# Side-chain changes in a nanobody against a Bifidobacterium WGR domain-containing protein

The target is a WGR domain-containing protein from Bifidobacterium, possibly a single domain of it: MAILKHTYKVTIIRTGIGYDIFINEFATDGTRREYERRHHTWALTSHGADRAAQRLISRIKRQNQRDEHPREYTIE

The starting nanobody, numbered sequentially rather than by an antibody scheme, is: QLQLQESGPGLVKPSETLSLTCTVSGGPPISGWYVYSWIRQPPGKGLEWIGFIVPNGYIRYNPSLKNRVTISVDTSKNQFSLKLSSVTAADTAVYYCARTDIENSSDYSRGQGTLVTVSS

Backbone model:
Amino acid sequence: MAILKHTYKVTIIRTGIGYDIFINEFATDGTRREYERRHHTWALTSHGADRAAQRLISRIKRQNQRDEHPREYTIE
Amino acid sequence: QLQLQESGPGLVKPSETLSLTCTVSGGPPISGWYVYSWIRQPPGKGLEWIGFIVPNGYIRYNPSLKNRVTISVDTSKNQFSLKLSSVTAADTAVYYCARTDIENSSDYSRGQGTLVTVSS
């Protein structure tokens, strides 16, 4: 069983037209295994950028939960 | 002492392609930890964002220009470039390259700019 600790660093950069959101995801499984994944999204307004970042992080967390905690059961 | 230096022809004929290069020196080499941007200022007007590239594959262009803009990176030369196709007099401007640190967005640097005139 691999239990990963995830941290997220969010950077929102004003690009002249809206805001670009960069998310760096760092994960470790307690054996010093580290992976880094980068994610990007965009929003027209500053408030929209905050919401877009939260939506993207939520999507990433749901995928990580499915990958790290698979359900098992037996059908007889 | 990070330096960003724009270079390229100062005069371009209408309908041709404007091509500029930004050379990065005196600091960290080009990498996916930075946003590399092109910006322009037409005479008597405000700054207009052209687009950016992050070397790990993220690219965004100003929608009003996107069909005419290509931004690329040559990491071996520590340069990134702008091509703007089918230029008209409206593309006459001072062109700037810029770099923003993705993890510290207050770390922003802009070149001195280079004037490009579109004229017969």
């Amino acid at each position: 069983m691999a239990i990963l600790k995830h941290t997220y660093k969010v950077t929102i950069i004003r690009t002249g037209i809206g805001y670009d959101i960069f998310i760096n995801e760092f994960a470790t499984d307690g054996t010093r295994r580290e992976y880094e994944r980068r994610h990007h999204t965009w929003a027209l307004t500053s408030h929209g950028a905050d919401r877009a970042a939260q939506r993207l992080i939520s999507r990433i967390k749901r995928q990580n939960q499915r990958d790290e905690h698979p359900r098992e059961y037996t059908i007889e | 002492q990070l330096q960003l230096q724009e270079s390229g022809p100062g005069l371009v004929k209408p309908s041709e392609t404007l091509s500029l290069t930004c050379t990065v020196s005196g600091g960290p080499p080009i990498s996916g930890w930075y946003v590399y941007s092109w910006i322009r200022q037409p005479p008597g007007k405000g700054l207009e964002w052209i687009g950016f590239i992050v070397p790990n594959g993220y690219i965004r262009y100003n929608p009003s220009l996107k069909n005419r803009v290509t931004i690329s990176v040559d990491t071996s030369k520590n340069q990134f470039s702008l091509k703007l196709s089918s230029v008209t007099a409206a593309d006459t401007a001072v062109y700037y390259c810029a770099r923003t640190d993705i993890e510290n967005s207050s770390d922003y640097s802009r070149g001195q700019g280079t004037l490009v005139t579109v004229s017969s």

All structures here are models, and the effects on binding are estimated from them without any experimental test.

## Thr100Leu and Ser105Pro

The first mutant combines Thr100Leu and Ser105Pro in the binder's CDR3, and predicted affinity increases greatly. The starting nanobody has no reliable placement on the target, whereas the mutant docks with Leu100 and Pro105 against target Ile13. Trading small hydroxyl-bearing side chains for nonpolar ones plausibly gives this aliphatic strand residue a suitable cover, and proline may also stiffen the loop. The contributions cannot be separated, and both changes enter the template, the best design so far and the basis for the next mutant.

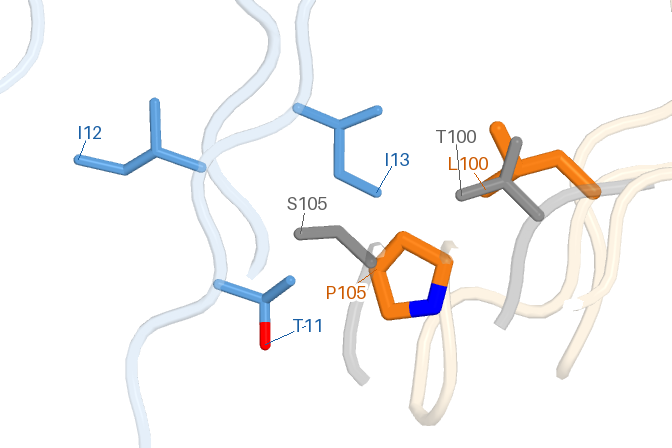
Binder changes Thr100Leu and Ser105Pro, with old side chains in gray and new ones in orange, beside target Thr11, Ile12 and Ile13 in blue. Only one of the repeated predictions is pictured each time, with dashes for its possible hydrogen bonds; a bond that most other predictions lack is treated as absent in the text.

## Gly57Leu and Glu103Trp

Pairing Gly57Leu in CDR2 with Glu103Trp in CDR3 is predicted to be beneficial. Glu103 forms a salt bridge with target Lys9 and a hydrogen bond with Asn24; tryptophan gives these up to lie across the target's strands at Lys9, Val10, Thr11, Phe22, Ile23 and Asn24. Leu57 reaches target Arg38, where glycine has no stable contact.

Nearby, binder Tyr58 leaves target Asp20 to rest on His39 and hydrogen-bond to the backbone of Arg38 and His39, while binder Phe52 loses touch with target Thr15. The added burial probably outweighs the lost polar interactions, and both changes are carried forward.

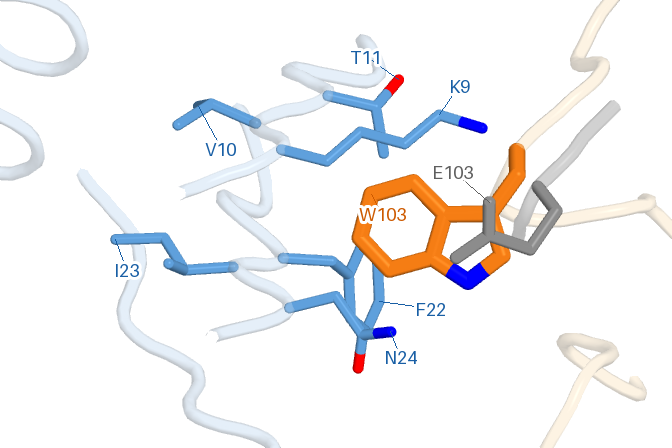
Binder change Glu103Trp with target Lys9, Val10, Thr11, Phe22, Ile23 and Asn24.

## Arg60Asp and Trp103Gln

With Arg60Asp in CDR2 and Trp103Gln in CDR3, the nanobody is predicted to bind much more weakly. In the template, Arg60 pairs with target Asp20, hydrogen-bonds to Thr15 and the Ile17 backbone, and leans on Trp42. Aspartate instead brings a negative charge up to that of Asp20. Gln103 touches and hydrogen-bonds to target Lys9 but lacks the broad footprint of the indole.

Binder Tyr58 also loses its bonds to the target backbone, and new packing by binder Trp33, Val35 and Phe52 does not compensate. Repulsion and lost surface could both contribute.

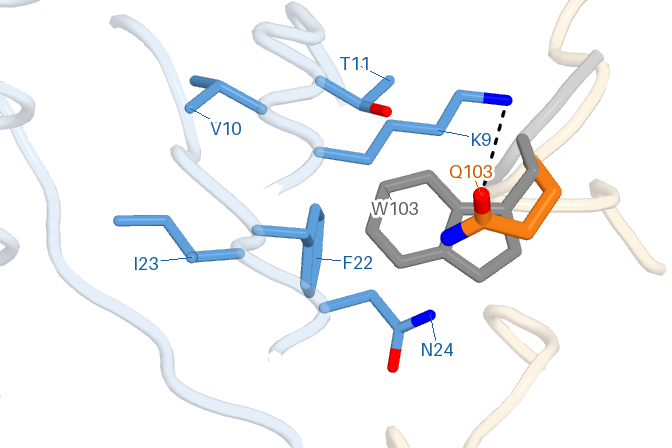
Binder change Trp103Gln among target residues Lys9 to Thr11 and Phe22 to Asn24.

## Gly32Pro and Phe52Pro

Introducing Gly32Pro in CDR1 and Phe52Pro in CDR2 is predicted to be severely damaging. The template's Gly32 backbone hydrogen-bonds to target Arg38, and its Phe52 ring sits against target Asp20. The mutant no longer docks convincingly. Proline restricts the backbone and lacks an amide hydrogen, so either change might distort its loop.

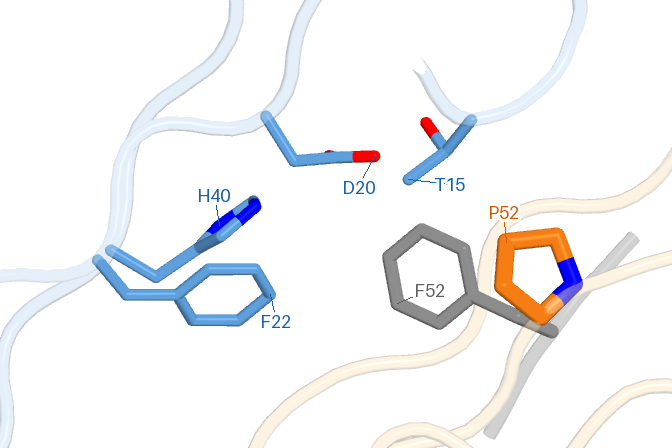
Binder change Phe52Pro near target Thr15, Asp20, Phe22 and His40.

## Tyr58His and Arg60Lys

For Tyr58His with Arg60Lys, both in CDR2, predicted affinity decreases. Lysine preserves arginine's polar interactions with target Thr15, Ile17 and Asp20 but loses the packing on Trp42, perhaps because it has no flat guanidinium group. His58 keeps only target His40, giving up tyrosine's contacts with Phe22, Arg38 and His39. Binder Trp33, Phe52 and Leu57 gain some packing, apparently too little, and the template stays as it is.

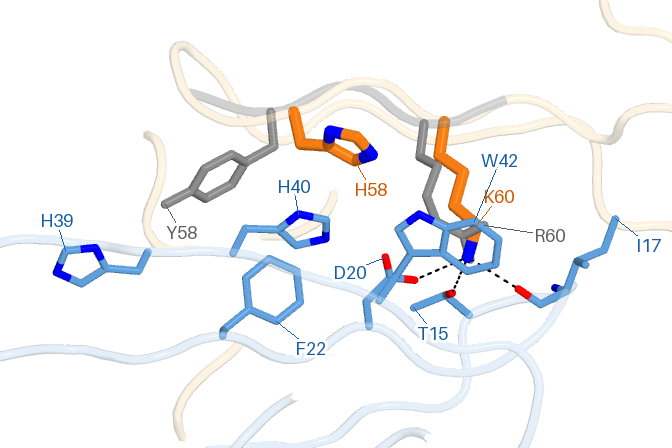
Binder changes Tyr58His and Arg60Lys with target Thr15, Ile17, Asp20, Phe22, His39, His40 and Trp42.

## Val35Ile and Arg60Tyr

The combination of Val35Ile in CDR1 and Arg60Tyr is predicted to be strongly deleterious. No dependable complex emerges, so the explanation rests on the template. There, binder Val35 already touches target Phe22, and an extra carbon could crowd it. Tyrosine at position 60 offers a ring but no positive charge for target Asp20.

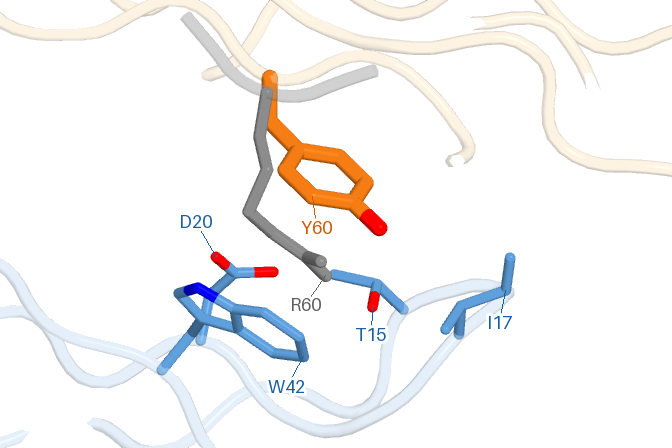
Binder change Arg60Tyr, laid onto the template's pose, with target Thr15, Ile17, Asp20 and Trp42.

## Trp33Asp and Ile102Trp

A mutant carrying Trp33Asp in CDR1 and Ile102Trp in CDR3 is predicted to bind far more weakly. In the template, Trp33 lies against target Arg38, while binder Ile102 meets target Phe22 and makes a backbone hydrogen bond to Thr11. Aspartate could in principle pair with the arginine, but the mutant finds no well-defined binding mode. Lost aromatic surface at 33 and excess bulk at 102 are both reasonable suspects.

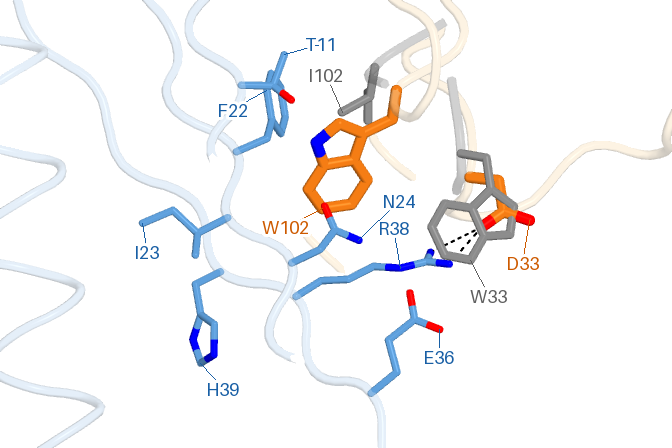
Binder changes Trp33Asp and Ile102Trp amid target residues including Thr11, Phe22, Glu36 and Arg38.

## Arg60Leu

On its own, Arg60Leu is predicted to be highly damaging. Leucine can supply neither the salt bridge to target Asp20 nor the side-chain hydrogen bonds to the target loop at Thr15 and Ile17, and the nanobody's placement becomes uncertain. Because nothing else changes, this mutant points directly to binder Arg60 as an anchor of the modelled interface.

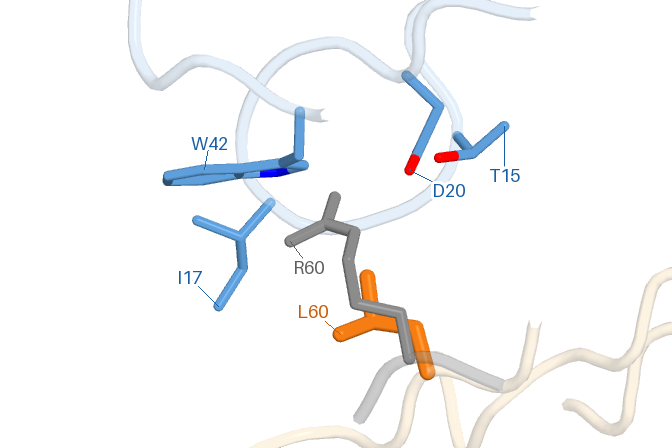
Binder change Arg60Leu beside target Thr15, Ile17, Asp20 and Trp42.

## Ile102Tyr and Trp103Tyr

When CDR3 takes both Ile102Tyr and Trp103Tyr, predicted affinity decreases sharply. The mutant has no trustworthy docked position. A tyrosine may be too large where binder Ile102 meets target Phe22, yet too small to replace binder Trp103 across the target strands bearing Lys9 and Asn24. Either mismatch could account for the loss.

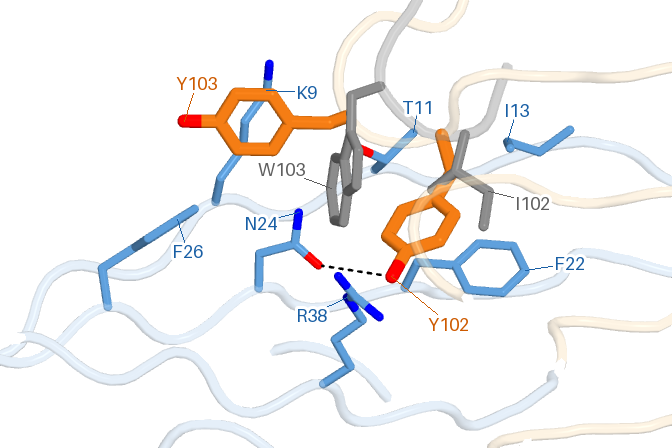
Binder changes Ile102Tyr and Trp103Tyr with target residues including Lys9, Thr11, Phe22 and Asn24.

## Gly32Asp and Arg60Ile

Making Gly32Asp together with Arg60Ile is predicted to be very deleterious, and the complex cannot be modelled with confidence. Isoleucine, like leucine, removes the charged partner of target Asp20, which may be explanation enough. Whether aspartate also disturbs the backbone bond from binder position 32 to target Arg38 remains unresolved.

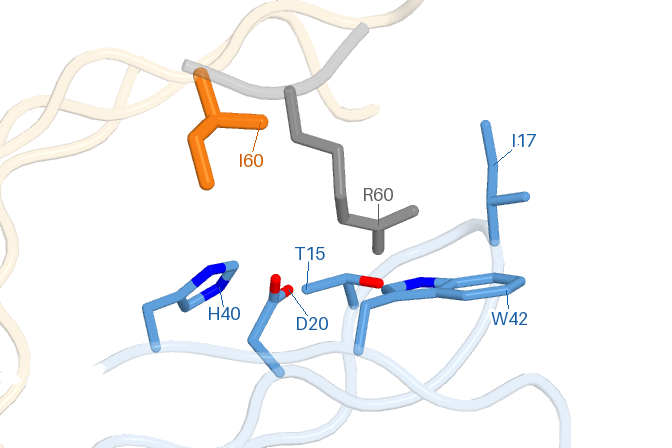
Binder change Arg60Ile near target Thr15, Ile17, Asp20, His40 and Trp42.

## Tyr58Gly

The single CDR2 change Tyr58Gly is predicted to be advantageous. Tyrosine packs against target Phe22, His39 and His40 and bonds to the backbone of Arg38 and His39, whereas glycine only grazes His40. Its neighbours take up the slack: binder Leu57 spreads onto target Phe22 and His39, and binder Phe52 regains target Thr15, although binder Arg60 loses its hydrogen bond to that threonine.

Removing the ring may let CDR2 settle into a better overall fit, something the contacts of position 58 alone would not suggest. Gly58 joins the template.

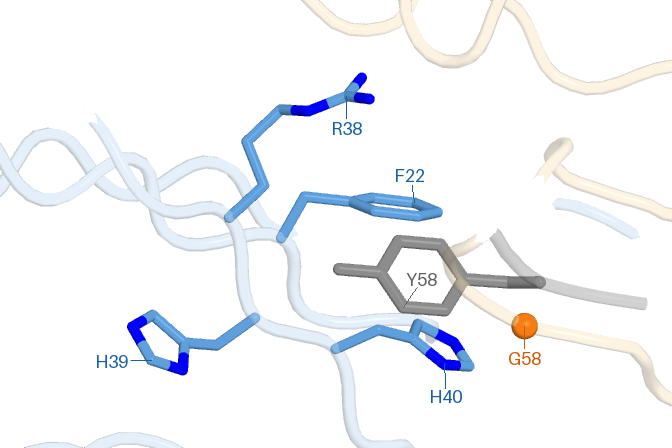
Binder change Tyr58Gly with target Phe22, Arg38, His39 and His40.

## Leu100Ile and Ile102Asp

Against the updated template, the CDR3 mutant with Leu100Ile and Ile102Asp is predicted to bind much more weakly. The original side chains cover target Ile13 and Phe22, respectively, and the mutant lacks a settled pose. Burying a carboxylate against a phenyl ring is likely to be costly, and moving the branch point at binder position 100 may spoil the fit as well.

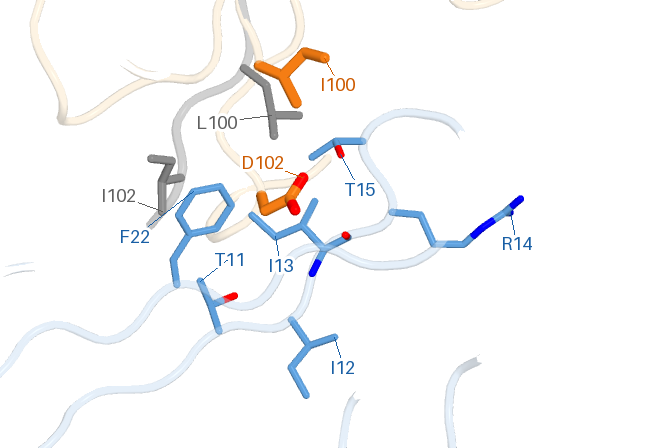
Binder changes Leu100Ile and Ile102Asp, superposed on the template's pose, with target Thr11 to Thr15 and Phe22.

## Gly58Glu and Arg60Tyr

With Gly58Glu and Arg60Tyr in CDR2, predicted affinity falls steeply. As before, a mutant with tyrosine at 60 yields no credible complex, consistent with a need for arginine's hold on target Ile17, Asp20 and Trp42. Glutamate adds bulk and charge where glycine just brushes target His40, but its own effect is hidden in the pair.

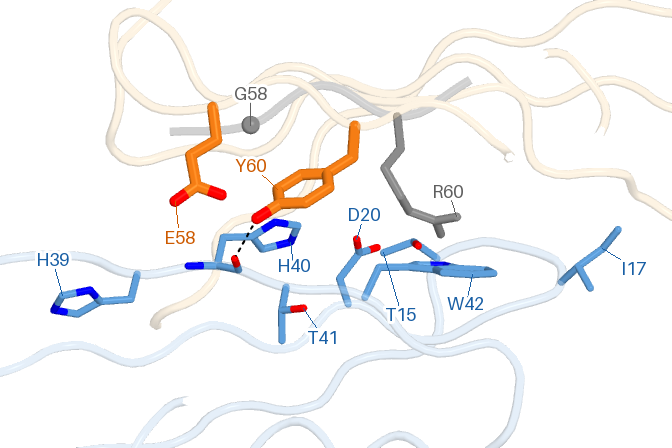
Binder changes Gly58Glu and Arg60Tyr with target residues including Ile17, Asp20, His40 and Trp42.

## Phe52Ser and Arg60Gln

The CDR2 pair Phe52Ser and Arg60Gln is predicted to be severely deleterious. Both template residues contact target Asp20, the phenylalanine by packing that extends to Thr15 and the arginine through its charge. Serine is probably too short to fill the space, and glutamine can donate hydrogen bonds but cannot form a salt bridge. The models give this mutant no clear orientation on the target.

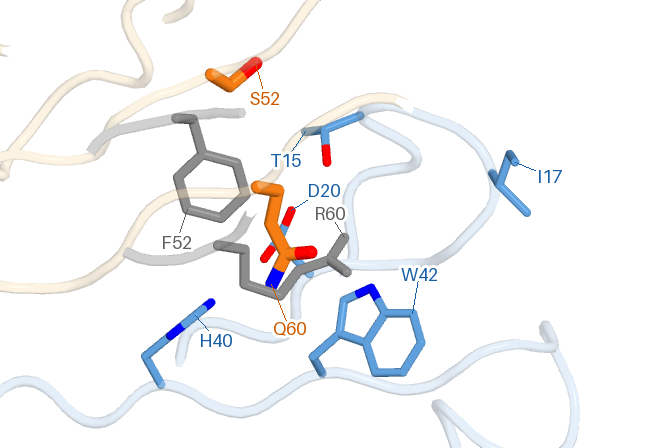
Binder changes Phe52Ser and Arg60Gln beside target Thr15, Ile17, Asp20, His40 and Trp42.

## Gly32Tyr and Phe52Tyr

Combining Gly32Tyr with Phe52Tyr is predicted to be strongly damaging. Tyr32 keeps the backbone bond to target Arg38 and adds packing there. Binder Tyr52 still lies against target Thr15 and Asp20 and gains hydrogen bonds to Asp20 and His40, while binder Trp103 now reaches target Arg38. These contacts do not explain the loss. Backbone strain from replacing glycine, or the cost of desolvating a hydroxyl, is possible but speculative.

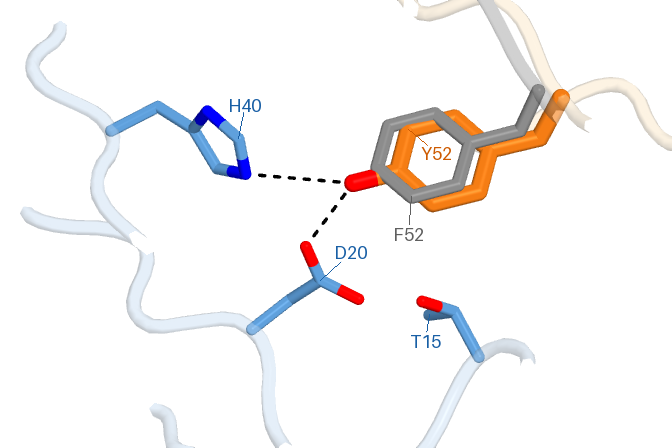
Binder change Phe52Tyr with target Thr15, Asp20 and His40.

## Ile102Val

With Ile102Val alone, the nanobody is predicted to bind far more weakly. Valine touches target Phe22 just as isoleucine does, so the contacts offer no clear reason. The missing carbon may leave a gap in a closely fitted patch. Whatever the cause, the prediction is very sensitive to even a conservative change at this CDR3 position.

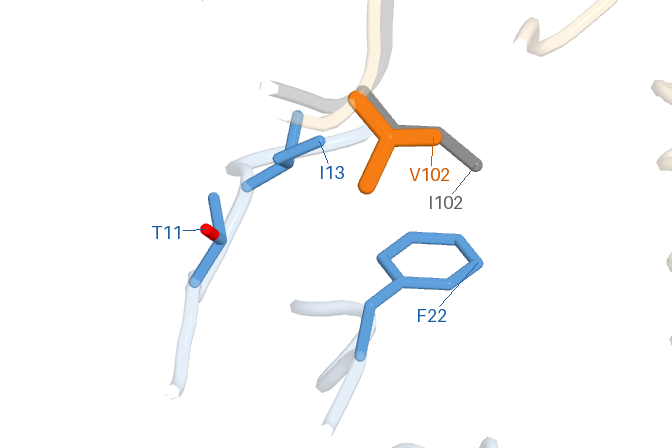
Binder change Ile102Val near target Thr11, Ile13 and Phe22.

## Arg60Leu and Leu100Glu

Predicted affinity decreases greatly when Arg60Leu accompanies Leu100Glu, and no reliable docking remains. The first change takes away the salt bridge to target Asp20, and the second puts a charge where leucine covers target Ile13. Both look chemically mismatched, but Arg60Leu is already very costly alone in the earlier template, so this mutant says little about glutamate itself.

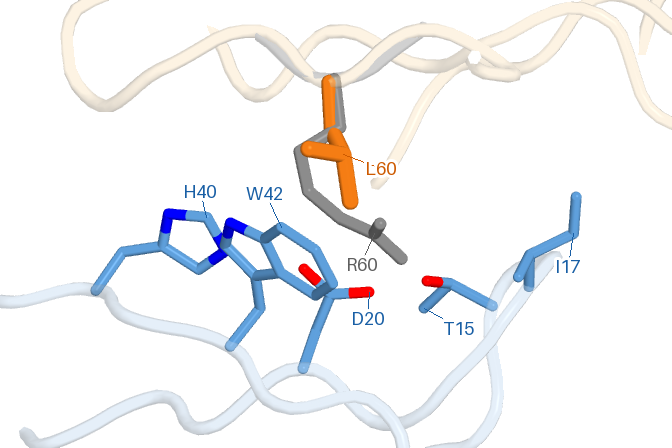
Binder change Arg60Leu, overlaid on the template's pose, with target Thr15, Ile17, Asp20, His40 and Trp42.

## Gly58Leu

The CDR2 change Gly58Leu is predicted to be deleterious. Leucine makes fuller contact with target His40 than glycine does. In addition, the backbone of binder Pro55 gains a hydrogen bond to target Arg38, and binder Pro63 meets target Ile17. The added contacts do not account for the outcome, but glycine's advantage over both tyrosine and leucine suggests that this loop benefits from compactness or backbone freedom. The template keeps Gly58.

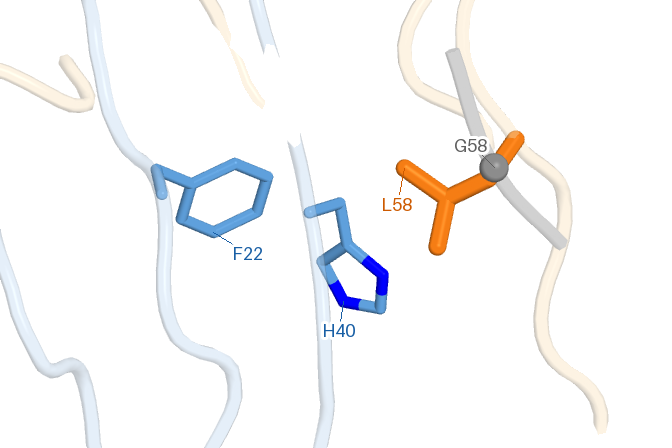
Binder change Gly58Leu with target Phe22 and His40.

## Gly57Leu, Tyr58Gly, Thr100Leu, Glu103Trp and Ser105Pro together

The best design of the series carries these five changes: QLQLQESGPGLVKPSETLSLTCTVSGGPPISGWYVYSWIRQPPGKGLEWIGFIVPNLGIRYNPSLKNRVTISVDTSKNQFSLKLSSVTAADTAVYYCARLDIWNPSDYSRGQGTLVTVSS

It is predicted to bind far more tightly than the starting nanobody, although confidence in its modelled interface is only moderate.

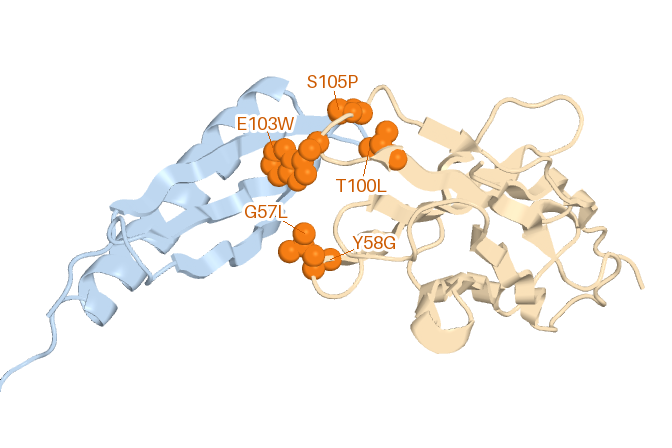
The whole final complex, with the target in pale blue, the binder in pale orange and side chains that differ from the start as orange spheres.

## What this target wants from a binder

The predictions favor nonpolar cover over the target's strands. In CDR3, that means Leu100 and Pro105 on target Ile13, isoleucine at 102 on target Phe22, and a broad tryptophan at 103 spanning target Lys9 to Thr11, Phe22 and Asn24. Binder Val35, Val54 and Leu57 also gather around target Phe22, with the leucine extending to Arg38, His39 and His40. Of these binder positions, only 102 is tested alone.

Beside this patch, the models favor arginine at binder position 60, which combines a charge for target Asp20, a hydrogen bond for the Ile17 backbone and a flat surface for Trp42. Binder Phe52 packs alongside, and glycine is the preferred residue among those tried at 58. At the edges, binder Gly32 and Trp33 engage target Arg38, and framework residues Trp49 and Asn62 meet the target loop at Ile17.

The predictions argue against replacing binder Arg60, shortening Ile102 or adding bulk at 58. Less directly, the paired changes discourage acidic residues facing target Asp20, Ile13 or Phe22, smaller side chains at binder position 103, and prolines or tyrosines at 32 and 52. Extra contacts alone are a poor guide, since mutants that gain them can still lose predicted affinity.